The target is a C2 domain-containing protein from Allacma fusca, possibly just one domain of it.

Target sequence: MFQNIYAILALGIFCQLSTSTLAVQNITISFFAADLNGCDDLSKCDAFVELLCVTSLSDGRDCGKTKYIQDDNYPVWPEEFTFSNTTGEVLRRWQIKVLDDDVAFNDVIATVVLPFEEFVKATETQRNHKIDLGGRGSLYVTRVNSS

Starting minibinder: QKKKYDVKVNLIDEDPKKGVYFFMVELKDDDGKKFTSGLQFEKEDGRITFAFEKKLYQLDIKTNEYSDLDDEEIEEEIKELMEKIEEEVKKILQ

Predicted starting complex, target first:
Amino acid sequence: MFQNIYAILALGIFCQLSTSTLAVQNITISFFAADLNGCDDLSKCDAFVELLCVTSLSDGRDCGKTKYIQDDNYPVWPEEFTFSNTTGEVLRRWQIKVLDDDVAFNDVIATVVLPFEEFVKATETQRNHKIDLGGRGSLYVTRVNSS
Amino acid sequence: QKKKYDVKVNLIDEDPKKGVYFFMVELKDDDGKKFTSGLQFEKEDGRITFAFEKKLYQLDIKTNEYSDLDDEEIEEEIKELMEKIEEEVKKILQ
Repeated sequence: MFQNIYAILALGIFCQLSTSTLAVQNITISFFAADLNGCDDLSKCDAFVELLCVTSLSDGRDCGKTKYIQDDNYPVWPEEFTFSNTTGEVLRRWQIKVLDDDVAFNDVIATVVLPFEEFVKATETQRNHKIDLGGRGSLYVTRVNSS
Repeated sequence: QKKKYDVKVNLIDEDPKKGVYFFMVELKDDDGKKFTSGLQFEKEDGRITFAFEKKLYQLDIKTNEYSDLDDEEIEEEIKELMEKIEEEVKKILQ
């Protein structure tokens, strides 16, 4: 009676194919923003981005931040952030803060969440993903093709 | 040493009432390697801003002044690239 052997082999093959199609290796992202507001009344924002990673191993670890760009409500940040599965840690989503740099206290312009799979799907043909900051502007996440 | 790039620019978002436009710049080097960069154009201020190779560059098209945020001299190769990008942006928005 060898029916159980065939079923085990079929499941093993199917499972391996499924895990292979879900693997995402290297994704590199960068940021720019538009129409930021709610900063100093007399000046434009001194904006920067803080990036937290929610993964299979962490509920929110620091995975990067940009330098601030002085007096610009339409900043384009040159920093690139690369994510890889080689460590065995699976990225589930980013928590992204857009902040205004201040001498005493940094003001949070917005906090948004970007699921990793949503970003990958949204950027398959269009290399950019727009996130509305709730009337405080827009954040754009670019899928950089350098890796 | 001196790299040449094929430049492709695509409009990805716009706010014509505010005069702000966002483009994706795709570059292809002599080896066929592709790079993607974000670009912002502010029509009323006459300002182009784009990121390239982890640096930020600005062009004031009213004064034809180039700068970067790291206070480094801009190489002629980069100025030529910025001029090509500006031409493509203007064609799209004409």

Every structure and binding outcome here is a computed prediction, and nothing has been measured.

How does F22L affect the starting binder?

Result: The mutant probably outperforms it by a wide margin. With Phe22, the binder has no convincing placement on the target. With Leu22, its second strand settles against the target's Phe32, Ala34 and Tyr74. Leucine plausibly fits this hydrophobic patch where a rigid ring is too bulky. This mutant becomes the incumbent, the design to beat.

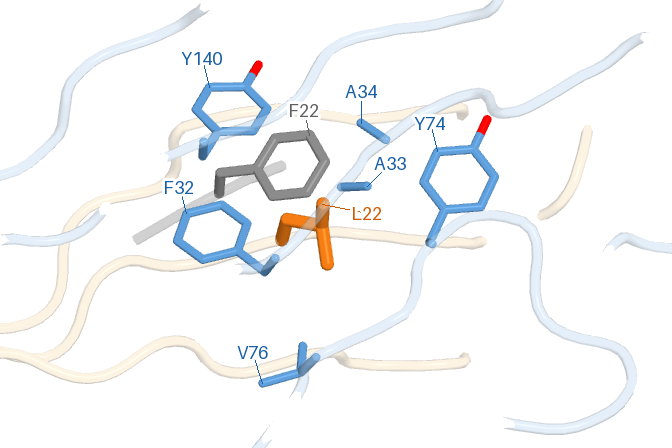
F22L near the target's Phe32, Ala34 and Tyr74, with the old side chain in gray, the new one in orange and target residues in blue. Each close-up shows one of several predicted models, with close polar atoms joined by dashes; a bond that most other predictions lack is treated as absent in the text.

How does D15Q stack up against the incumbent?

Result: It is predicted to fall far behind. The binder's Asp15 hydrogen-bonds to and rests against the target's Tyr74, but also lies near the like-charged Asp35. Glutamine removes that repulsion, yet the mutant has no reliable docking position. The shorter side chain's fit with Tyr74 may matter more here than the charge penalty.

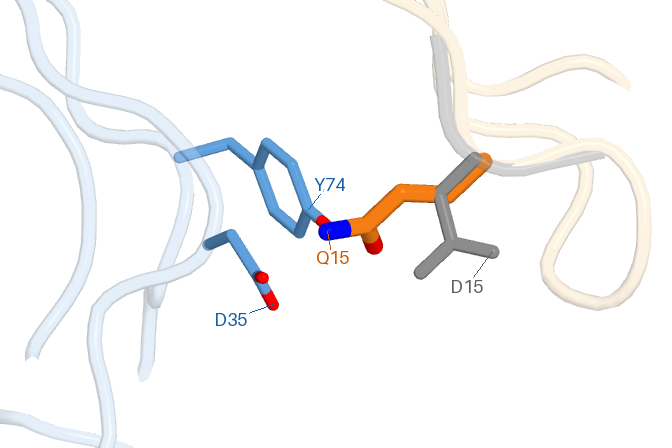
D15Q overlaid on the incumbent's pose, beside the target's Asp35 and Tyr74.

Is L22A predicted to improve, impair or maintain binding?

Result: It is expected to impair binding severely. Alanine still touches the target's Phe32 but no longer reaches Ala34 or Tyr74, and the binder's Asp15 also loses Tyr74. New salt bridges, from the binder's Asp13 and Lys18 to the target's Lys130 and Asp35 respectively, apparently cannot make up for an underfilled patch.

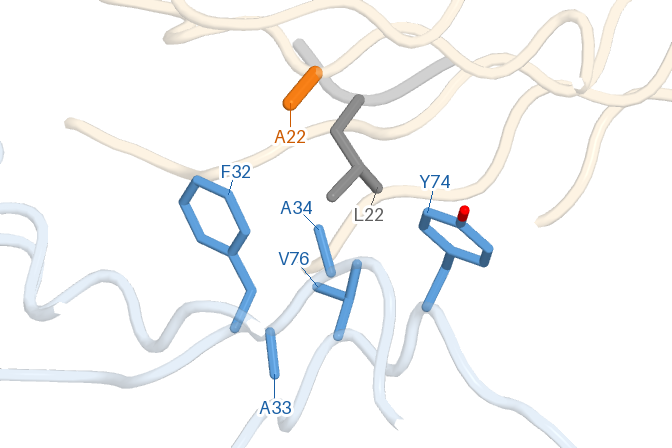
L22A with the target's Phe32, Ala34 and Tyr74.

Does A51V strengthen the binder's modelled hold on the target?

Result: No, predicted binding gets much weaker. Ala51, on the binder's fourth strand, sits against the target's Pro78, and with valine there the complex becomes uncertain. The two surfaces may be too close for a branched side chain.

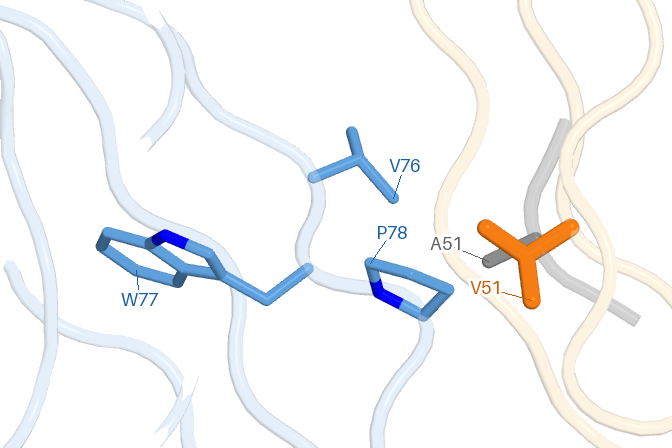
A51V next to the target's Val76, Trp77 and Pro78.

What effect does I12L+K54D have?

Result: It probably underperforms the incumbent. Leu12 keeps isoleucine's packing on the target's Phe32 and Tyr140 and adds Asn128. In a binder loop, Lys54 had leaned on the target's Glu80. Asp54 hydrogen-bonds to that residue's backbone, and the binder's Glu53 gains a backbone hydrogen bond to Glu80, but the swap brings negative charges together. Repulsion is a reasonable suspect, though the two mutations cannot be judged separately.

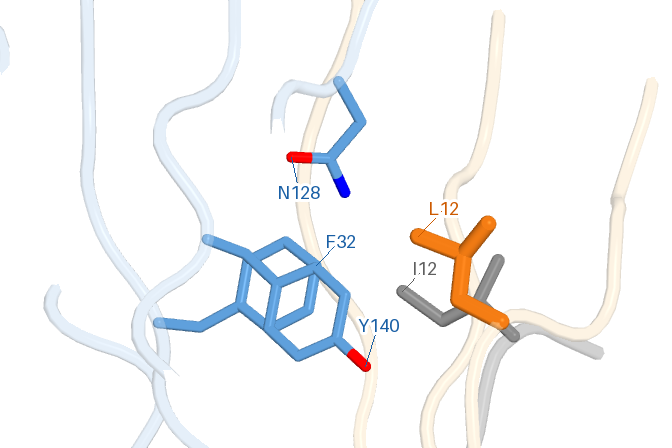
I12L among the target's Phe32, Asn128 and Tyr140.

Where does K33M+E53I stand against the incumbent?

Result: It is predicted to trail far behind, with no dependable bound arrangement. The binder's Lys33 has no lasting contact with the target, and its Glu53 only grazes the target's Glu80. These contacts do not explain the loss, and either charged-to-hydrophobic swap could be responsible.

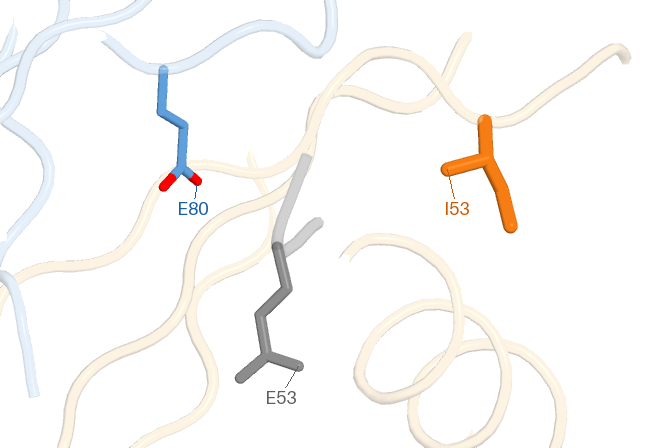
E53I overlaid on the incumbent's pose, near the target's Glu80.

Is L56Y a help, a hindrance or neutral?

Result: It is predicted to impair binding badly. Leu56, on the binder's fifth strand, lies against the target's Pro78. Aromatic rings often stack well on proline, but this mutant finds no clear place to dock. Tyrosine's size or its hydroxyl may be hard to accommodate.

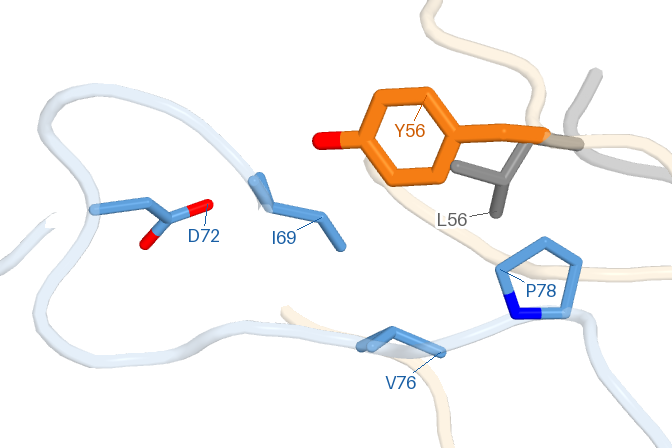
L56Y with the target's Ile69, Val76 and Pro78.

Does M24Q tighten the predicted grip?

Result: No, binding is expected to weaken. Met24, on the binder's second strand, rests on the target's Asn128. Glutamine keeps that contact and adds a hydrogen bond to it, so the contacts alone do not account for the decline. A polar group gives up bonds to water on entering an interface, and this one may not recover that cost.

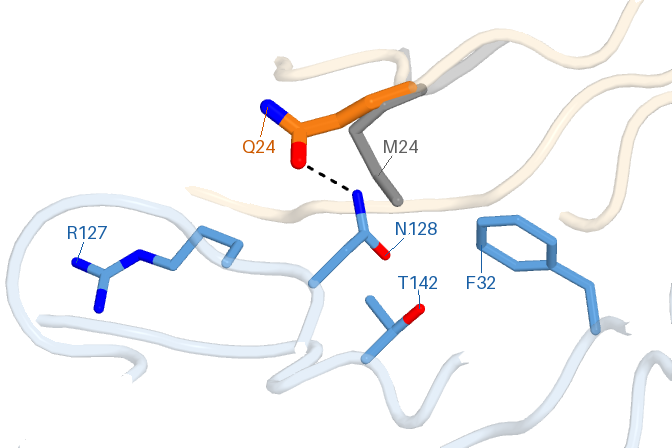
M24Q beside the target's Phe32, Asn128 and Thr142.

How does T36N affect the binder?

Result: It probably outperforms the incumbent. Thr36, on the binder's third strand, touches the target's Arg127 and Thr142. Asn36 keeps Arg127, trades Thr142 for Val144, and hydrogen-bonds to Ser146 and the backbone of Arg143 and Val144. Its own backbone also pairs with that of Val144. An amide can both donate and accept hydrogen bonds, which seems to suit this exposed stretch of target backbone. T36N joins F22L in the incumbent.

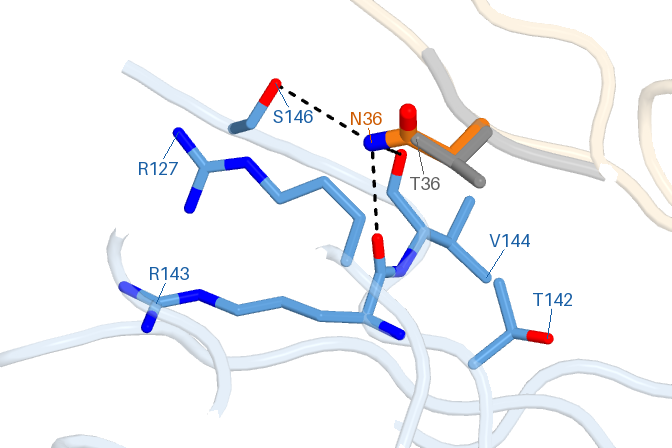
T36N with the target's Arg127, Thr142, Arg143, Val144 and Ser146.

How does A51M compare with the incumbent?

Result: It lands far behind in the predictions. Methionine is unbranched and more flexible than valine, yet putting it where the binder's Ala51 meets the target's Pro78 also leaves the docking unresolved. That points to size, more than branching, as the problem.

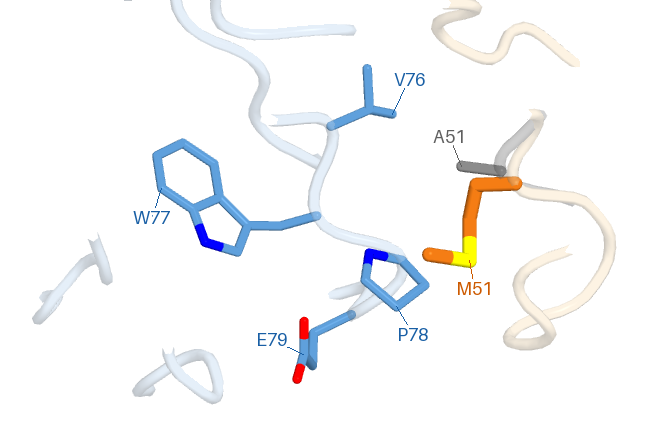
A51M overlaid on the incumbent's pose, by the target's Val76, Trp77 and Pro78.

Does L22I raise, lower or preserve computed affinity?

Result: Predicted affinity drops sharply. Like alanine, Ile22 keeps the target's Phe32 but loses Ala34 and Tyr74. The binder's Asp15 slips off Tyr74, and its Gln40 gives up a hydrogen bond to the target's Asp72. Gains elsewhere, including the salt bridge from the binder's Asp13 to Lys130, do not compensate. Isoleucine matches leucine in size but branches nearer the backbone, so shape appears to matter too.

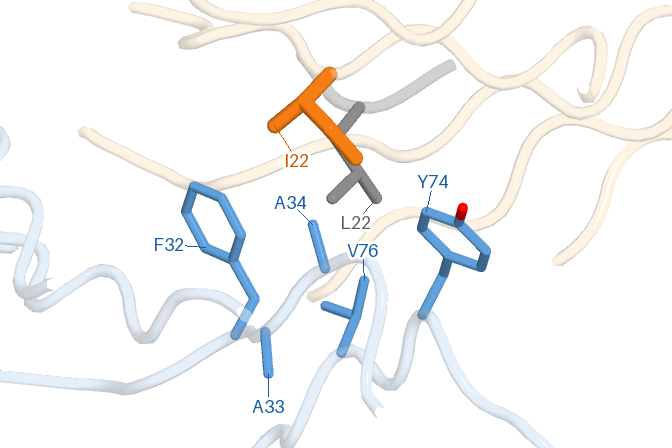
L22I facing the target's Phe32, Ala34 and Tyr74.

Is K54G expected to make the binder hold on more firmly?

Result: No, predicted binding stays roughly where it was. The binder's Lys54 lies against the target's Glu80, whereas glycine only brushes Glu80 and Pro78. Lysine thus looks dispensable, which suggests that the earlier I12L+K54D mutant suffered from the added acid or from Leu12. The incumbent keeps Lys54.

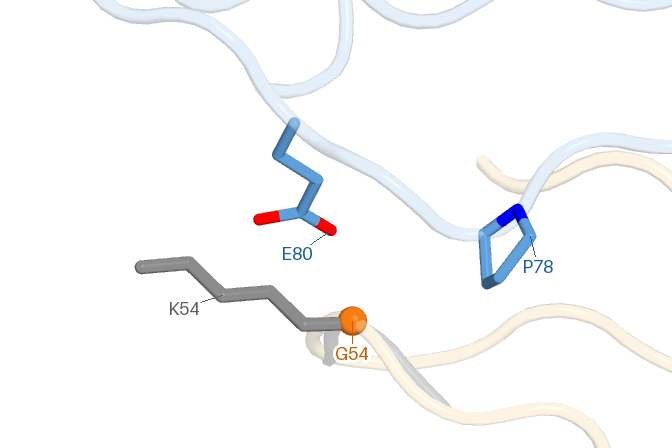
K54G near the target's Pro78 and Glu80.

What does L56F do to the binder?

Result: It probably underperforms the incumbent by a long way. Replacing the leucine that meets the target's Pro78 again leaves no trustworthy complex. Phenylalanine lacks tyrosine's hydroxyl, so the bulky, flat ring they share is the likelier obstacle.

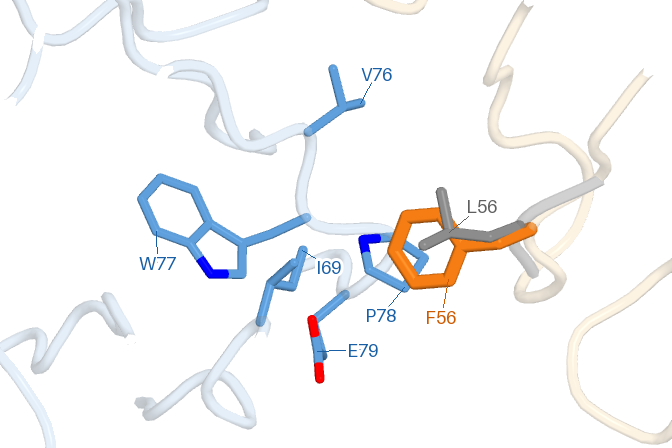
L56F overlaid on the incumbent's pose, with the target's Ile69, Val76 and Pro78.

How does A51L measure up?

Result: It is predicted to finish far behind the incumbent. The binder's Ala51 nestles against the target's Pro78, while the leucine mutant never settles into a credible position. Valine, methionine and leucine differ in shape but fare alike, consistent with a gap that has room for little more than a methyl group.

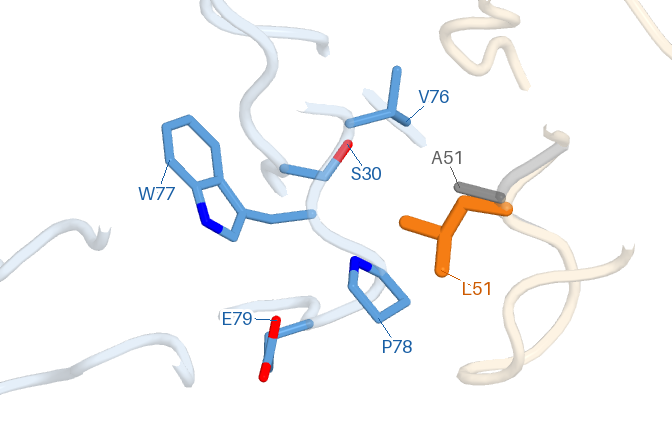
A51L overlaid on the incumbent's pose, next to the target's Val76, Trp77 and Pro78.

Is M24N+Q40V expected to improve, impair or maintain binding?

Result: It is predicted to improve binding. In the incumbent, Met24 touches the target's Phe32, Asn128 and Thr142. Asn24 keeps only Asn128 and hydrogen-bonds to it. On the binder's third strand, Gln40 hydrogen-bonds to the target's Asp72 and the backbone of Tyr74, while Val40 makes a hydrophobic contact with Val76 instead.

The rest of the interface adjusts. The binder's Ile12 reaches Asn128, its Asp13 forms a salt bridge with Lys130, its Leu22 trades Ala34 for Tyr140, and its Asp15 leaves Tyr74. Neither mutation can take the credit alone, especially since Gln24 also bonded to Asn128 and fared worse. Both are carried forward.

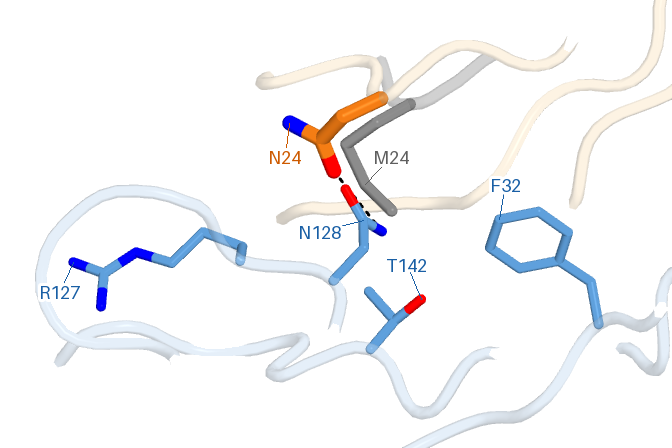
M24N with the target's Phe32, Asn128 and Thr142.

The best design overall is F22L+M24N+T36N+Q40V. It is predicted to bind far better than the starting binder, and its interface is modelled with confidence.

Final sequence: QKKKYDVKVNLIDEDPKKGVYLFNVELKDDDGKKFNSGLVFEKEDGRITFAFEKKLYQLDIKTNEYSDLDDEEIEEEIKELMEKIEEEVKKILQ

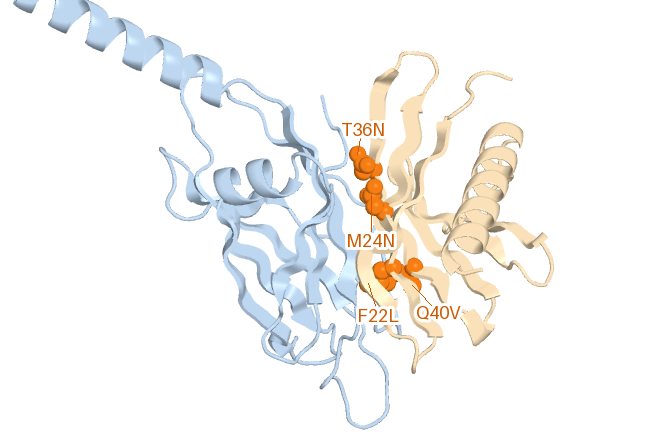
The final complex, with the target in pale blue, the binder in pale orange and the side chains that differ from the start as orange spheres.

So what does this target want? The predictions favor a sheet of closely fitted hydrophobic side chains. The binder's Leu22 and Ile12 cover the target's Phe32 and Tyr140, and its Val20 meets Tyr74. Position 22 is particular: leucine is strongly preferred to phenylalanine, alanine and isoleucine. The target's Val76 and Pro78 form a second patch, covered by the binder's Val40, Thr49, Ala51 and Leu56. Here the predictions favor keeping position 51 as small as alanine and avoiding aromatic rings at 56.

Around these patches, they favor short polar side chains with partners in reach. Asparagine at binder position 36 engages the target's backbone at Val144, and asparagine at 24, tested only alongside Val40, meets the target's Asn128. The binder's Asp13 pairs with Lys130 and Tyr140, and its Lys18 with Asp35. Aspartate is preferred to glutamine at binder position 15, despite the target's nearby Asp35. Position 54 tolerates glycine, but an acid there, beside the target's Glu80, is suspect, as is making positions 33 and 53 hydrophobic together. Throughout, a new hydrogen bond or salt bridge is no guarantee of better predicted binding, particularly when hydrophobic packing is lost along the way.